Engineer: The target is a translation elongation factor-like protein from Candidatus Acetothermia bacterium.

Target sequence: MAHSEIEIGRVTDFFQRICVAAVKIHAGQALKVGDRICIRGPHTYIEQTVESLEVEHKAVTEVGGGSEVGLLVTLPQAEEEWPANIPRNGNTVHRIQEE

Starting binder sequence: GNLDRISLTFKRAEGNELFFRLRASGDVIAKAEKKLAALKKKKEVVSVSIKQTAKDDYQLVVKVKDKKDAIAVAFEVVDILDPYLDKDQ

The predicted pose of the binder on its target:
């Protein structure tokens, strides 16, 4: 089964207290609860289903281009074993689709 | 650090329960707990509980109706606790 990825946004901040990444969505792209995504950077690879999205402190189920969204990140199970694998400013966010 | 302030850390979500660690003195936690009662009024929130796990160490559990609301509720926890948070965290 083949996978394709479409870059849909970039991480602009990570709120470690609550494991929320701020992601700026590219023009012409969208992100919604239930999407399969990955976050990529030099020391970061996180693959997950989108479980929760937030805009201006309110839950949303979909967000379109030009918007900044809060994304709940599923970090590795043991936080003591995640020395570098956390979202960072400039990391890219991709929607994954099976073809 | 400073036990007159709360160090707040999200630890995990299990189903619809959000687990936070609070490190602070019991006096500070008692004040914060009164403020966190406001979460119980939100339609997204099923329950809020705090228990002591060790000296100056507490677990806050917030149960939500739907995991989709986890971020909004987590931000509300931060907003409510903001006056008590350790800003050097």
């Amino acid at each position: 089964m083949a996978h394709s990825e479409i870059e849909i946004g970039r991480v602009t901040d990570f709120f470690q207290r609550i494991c929320v990444a701020a992601v700026k969505i590219h023009a012409g792209q969208a992100l919604k609860v239930g999407d399969r995504i990955c976050i990529r950077g030099p020391h970061t690879y996180i693959e997950q289903t989108v479980e929760s999205l937030e805009v201006e402190h309110k839950a949303v189920t979909e967000v379109g281009g030009g918007s900044e969204v809060g994304l709940l990140v599923t970090l590795p199970q043991a936080e003591e074993e995640w020395p570098a694998n956390i979202p960072r400013n400039g990391n890219t966010v991709h929607r994954i689709q099976e073809e | 650090g400073n036990l007159d302030r709360i160090s707040l850390t999200f630890k995990r979500a299990e189903g619809n329960e959000l687990f936070f660690r609070l490190r602070a003195s019991g006096d500070v936690i008692a004040k914060a707990e009164k403020k966190l009662a406001a979460l119980k009024k939100k339609k997204e929130v099923v329950s809020v509980s705090i228990k002591q796990t060790a000296k100056d160490d507490y677990q806050l559990v917030v149960k939500v109706k739907d995991k989709k609301d986890a971020i909004a509720v987590a931000f509300e926890v931060v907003d409510i606790l903001d006056p008590y948070l350790d800003k050097d965290q």

Analyst: All structures and binding outcomes here come from computation, and none from measurement.

Engineer: The first step is T to N at position 9 of the binder. What happens?

Analyst: Predicted affinity rises sharply, so this becomes the parent sequence. In the binder's first strand, T9 only grazes the target's R17, and N9 grazes both Q16 and R17. Such light contacts do not explain a gain this large.

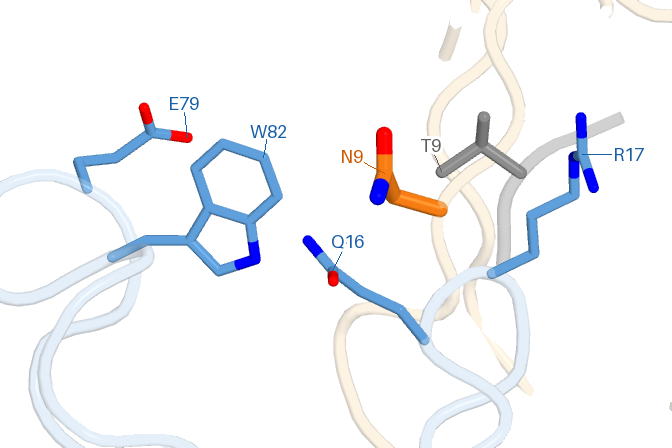
T to N at position 9 near target Q16 and R17, with the old side chain gray, the new one orange and target residues blue. The close-ups each come from a single predicted structure, whose polar contacts are dashed; the text goes by what most predictions agree on, which may be fewer bonds.

Engineer: What about V to S at position 78?

Analyst: Predicted binding is essentially unchanged, and the parent sequence stays. Valine and serine both just brush the target's I18 from the binder's second helix, so there seems to be little hydrophobic contact to lose.

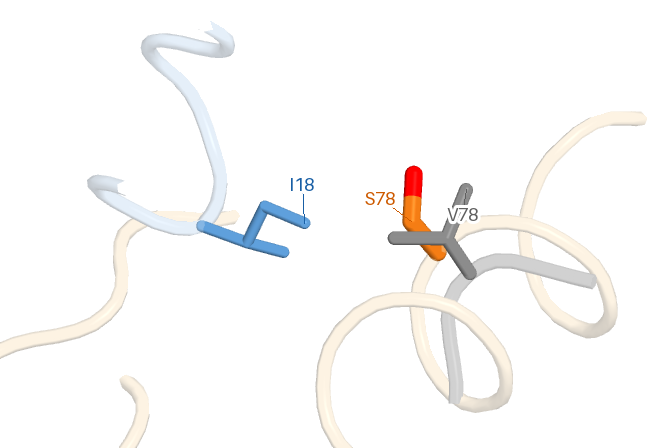
V to S at position 78, beside target I18.

Engineer: And F to R at position 75, in the same helix?

Analyst: That comes out far behind in the prediction. F75 rests against the target's I18 and V20. Arginine keeps I18, reaches H57 and forms a salt bridge with E54, but loses V20. The charge pair probably cannot replace an aromatic ring covering hydrophobic side chains.

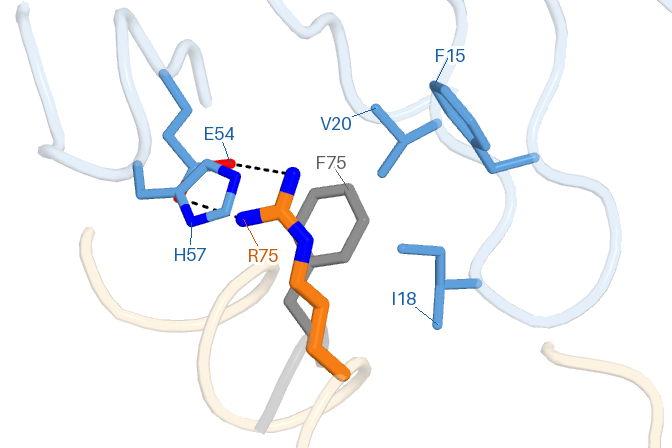
F to R at position 75, with target I18, V20, E54 and H57.

Engineer: How does N to R at position 9 fare?

Analyst: It comes out level in the prediction, so N9 is kept. Arginine trades light contact with the target's Q16 and R17 for a hydrogen bond to the backbone of target E81, with no evident net benefit.

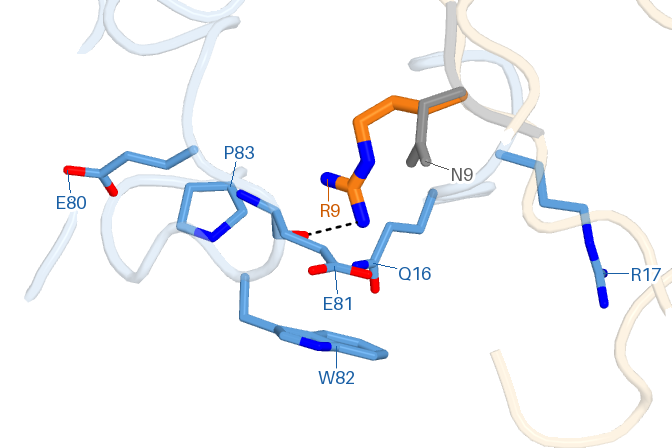
N to R at position 9, with target Q16, R17 and E81.

Engineer: Next is Q to L at position 89, the binder's last residue.

Analyst: Predicted affinity falls. Q89 lies against the target's R17 and hydrogen-bonds to it, whereas leucine hardly reaches it. Leucine's side chain cannot accept a hydrogen bond, which likely accounts for the drop.

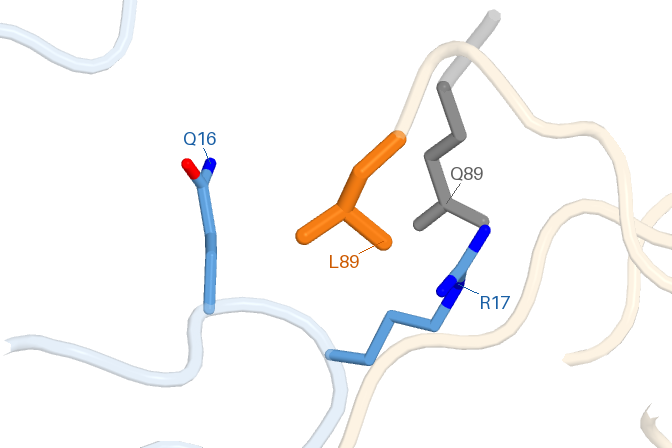
Q to L at position 89, near target Q16 and R17.

Engineer: What does L to G at position 8 do?

Analyst: It is expected to reduce affinity greatly, and the model cannot place the binder reliably. L8 makes only slight contact with the target's R17, so the cause may lie within the binder: glycine removes a hydrophobic side chain and could loosen the first strand.

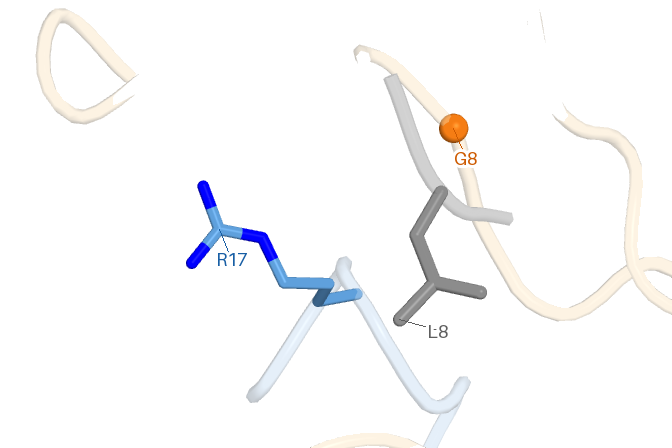
L to G at position 8, next to target R17.

Engineer: And I to K at position 71?

Analyst: Predicted binding is much weaker, with no dependable bound arrangement. From the second helix, I71 nestles against the target's V20, S52, L53, E54, L71 and L72. A long, charged lysine is plausibly hard to accommodate in so enclosed a spot.

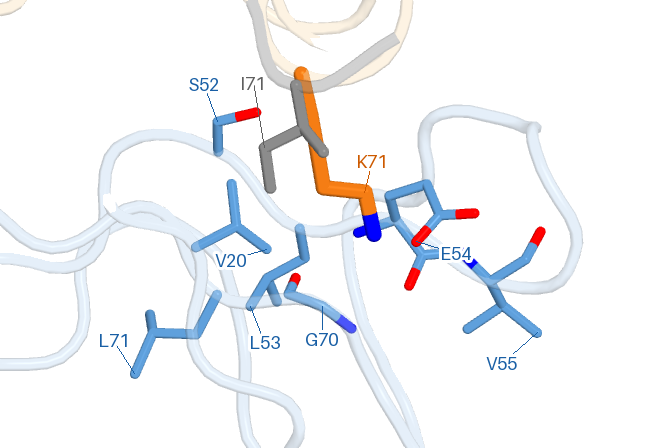
I to K at position 71, laid onto the parent sequence's pose, with target V20, S52, L53 and E54.

Engineer: What follows from A to K at position 13?

Analyst: The variant comes out behind in the prediction. A13, in the first strand, has no lasting contact with the target. Lysine reaches the target's L72, but the backbone hydrogen bond between binder K68 and target S52 disappears. The larger side chain may nudge the helix out of position.

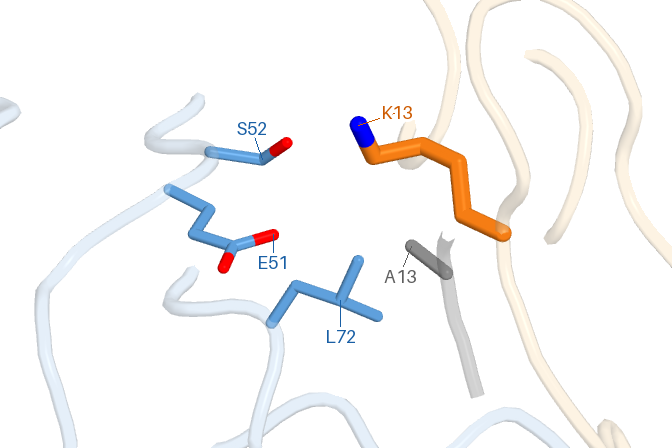
A to K at position 13, with target E51, S52 and L72.

Engineer: How about L to P at position 85?

Analyst: Predicted affinity falls steeply, and the binder's placement becomes uncertain. L85 leans on the target's R17 from the loop after the second helix. Proline restricts the backbone and could distort this tail, which also presents binder D86 and Q89 to that arginine.

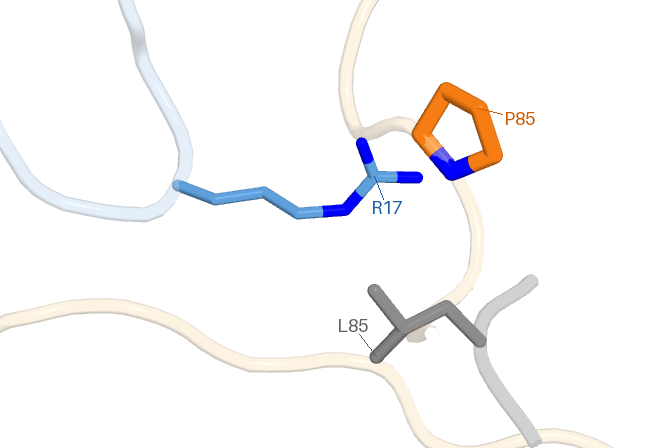
L to P at position 85, laid onto the parent sequence's pose, beside target R17.

Engineer: The next mutation is A to F at position 74.

Analyst: It lands far behind in the prediction, without a trustworthy model of the complex. A74 sits directly against the target's I18. There is probably room for a methyl group on this part of the helix, but not for a phenyl ring.

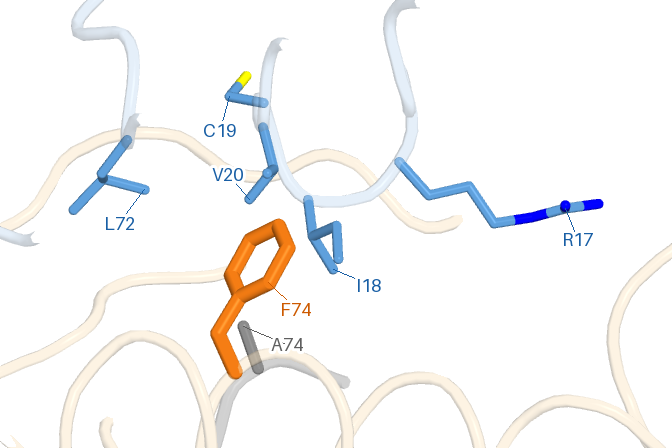
A to F at position 74, laid onto the parent sequence's pose, with target I18, C19 and V20.

Engineer: What about R to K at position 21, in the binder's second strand?

Analyst: Predicted binding is weaker. Both residues are positively charged and neither touches the target consistently, so the contacts leave this loss unexplained.

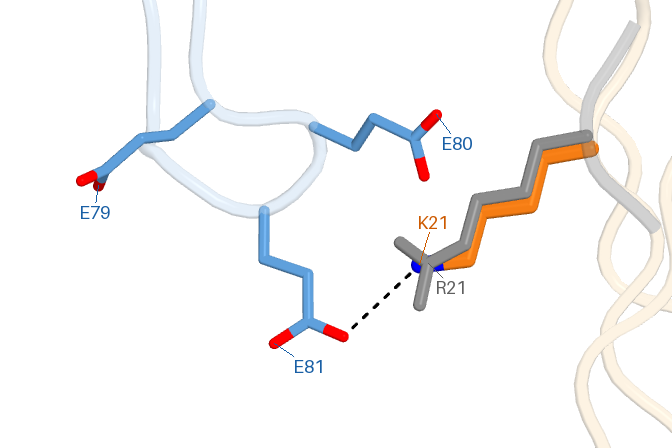
R to K at position 21, with target E79, E80 and E81.

Engineer: And N to L at position 9?

Analyst: This is expected to reduce affinity severely, and no reliable binding mode emerges. N9 lies lightly against the target's Q16 and R17. These polar surroundings may suit asparagine or arginine better than leucine, although polarity alone does not explain why threonine trails asparagine.

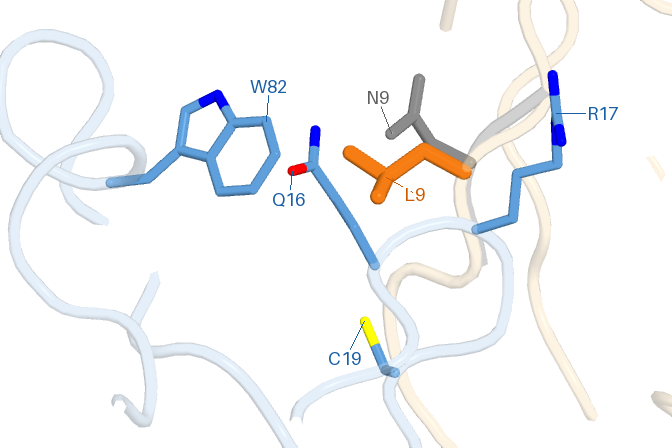
N to L at position 9, near target Q16, R17 and W82.

Engineer: What does I to Q at position 71 give?

Analyst: Predicted affinity drops heavily, and the way the partners meet is left unresolved. Glutamine is neutral, so charge alone cannot explain the losses here. Like lysine, it is longer and more flexible than isoleucine, and may fit poorly between the target's V20 and its strand from S52 to E54.

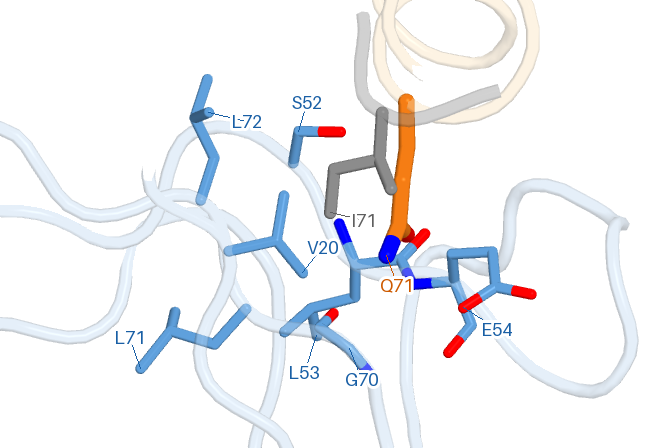
I to Q at position 71, laid onto the parent sequence's pose, with target V20, S52, L53 and E54.

Engineer: How does K to A at position 31 turn out?

Analyst: Predicted affinity holds about steady, and the parent sequence is retained. This position is in the binder's first helix, where neither residue keeps contact with the target.

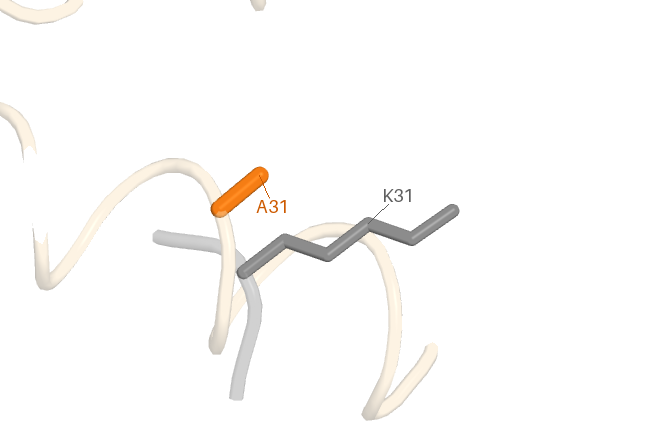
K to A at position 31, with no target residue close enough to draw.

Engineer: And I to T at position 71?

Analyst: Predicted binding is much stronger, making this the new parent sequence, with N9 carried along. Threonine gives up isoleucine's packing with the target's L53, L71 and L72 but still rests on V20 and E54. It also hydrogen-bonds to both the backbone and side chain of target S52.

Nearby, binder A70 gains a backbone hydrogen bond to S52, while binder A72 and V78 settle against target K58 and I18, respectively. Threonine is branched like isoleucine but smaller, and its hydroxyl sits close to the backbone. That probably lets the helix seat snugly, as the longer lysine and glutamine may not.

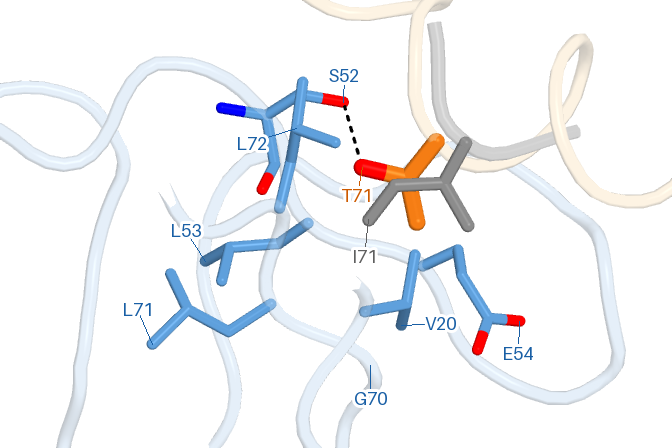
I to T at position 71, with target V20, S52, L53 and E54.

Engineer: What happens with L to F at position 81?

Analyst: It comes out well behind in the prediction, a large loss. Neither residue has sustained target contact from this spot in the second helix, yet binder L8 loses its packing on target R17 and binder Q89 loses its hydrogen bond to it. The bulkier ring may disturb the binder's own packing and displace those residues.

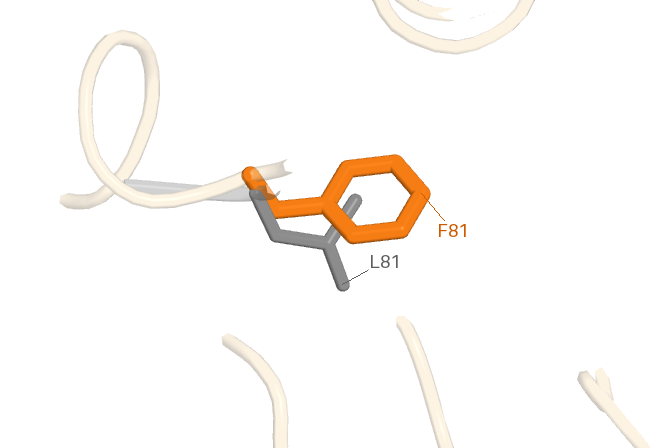
L to F at position 81, with no target residue near enough to show.

Engineer: And D to E at position 82?

Analyst: Predicted binding stays about the same, so D82 remains. The mutation lengthens an acidic side chain in the second helix, and neither version engages the target steadily.

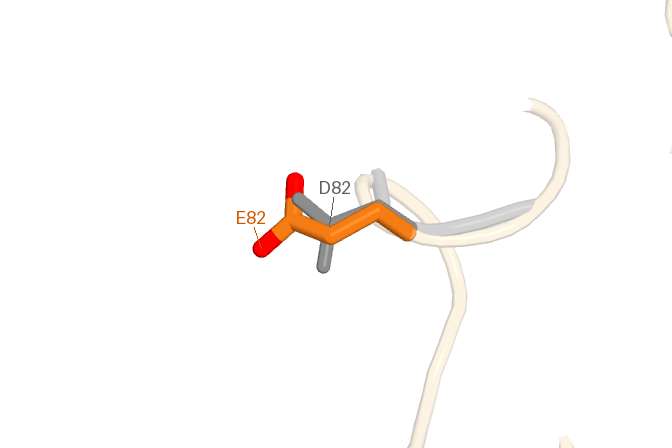
D to E at position 82, with no target residue within drawing range.

Engineer: Which design is best overall?

Analyst: The one combining T to N at position 9 with I to T at position 71. It comes out far ahead of the start in the prediction, with a confidently modelled interface.

Final binder sequence: GNLDRISLNFKRAEGNELFFRLRASGDVIAKAEKKLAALKKKKEVVSVSIKQTAKDDYQLVVKVKDKKDATAVAFEVVDILDPYLDKDQ

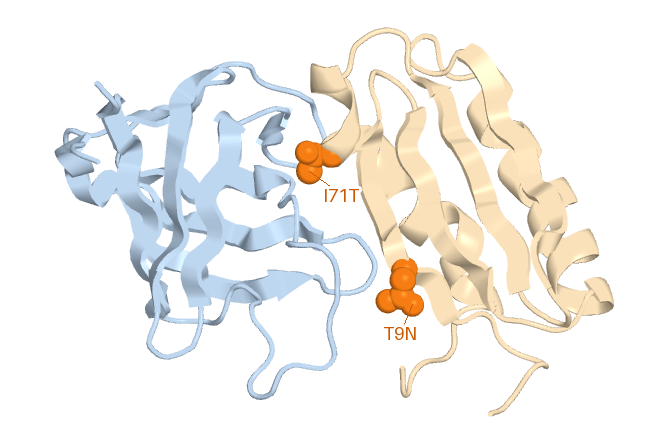
The final complex, with the target pale blue, the binder pale orange and the side chains that differ from the start as orange spheres.

Engineer: So what does this target want from a binder?

Analyst: The predictions favor a helix seated closely against the target's S52. Compact T71 supplies hydrogen bonds there, joined by the backbones of binder K68 and A70, while binder K67 forms a salt bridge with target E51. Further along, they favor small A74 against target I18, and aromatic F75 over target F15, I18 and V20.

The other anchor is the target's R17. Binder F10 pairs with it backbone to backbone while packing on target I18, C19 and L72. Binder L8 and L85 provide hydrophobic contact with the arginine, and D86 and Q89 provide hydrogen bonds. At neighboring position 9, asparagine and arginine fare best among the residues tried.

The predictions argue against long polar side chains at binder position 71, added bulk at 13, 74 or 81, arginine at 75, leucine at 9 or 89, glycine at 8 and proline at 85. They also prefer arginine to lysine at 21, so even positions without steady target contact deserve care.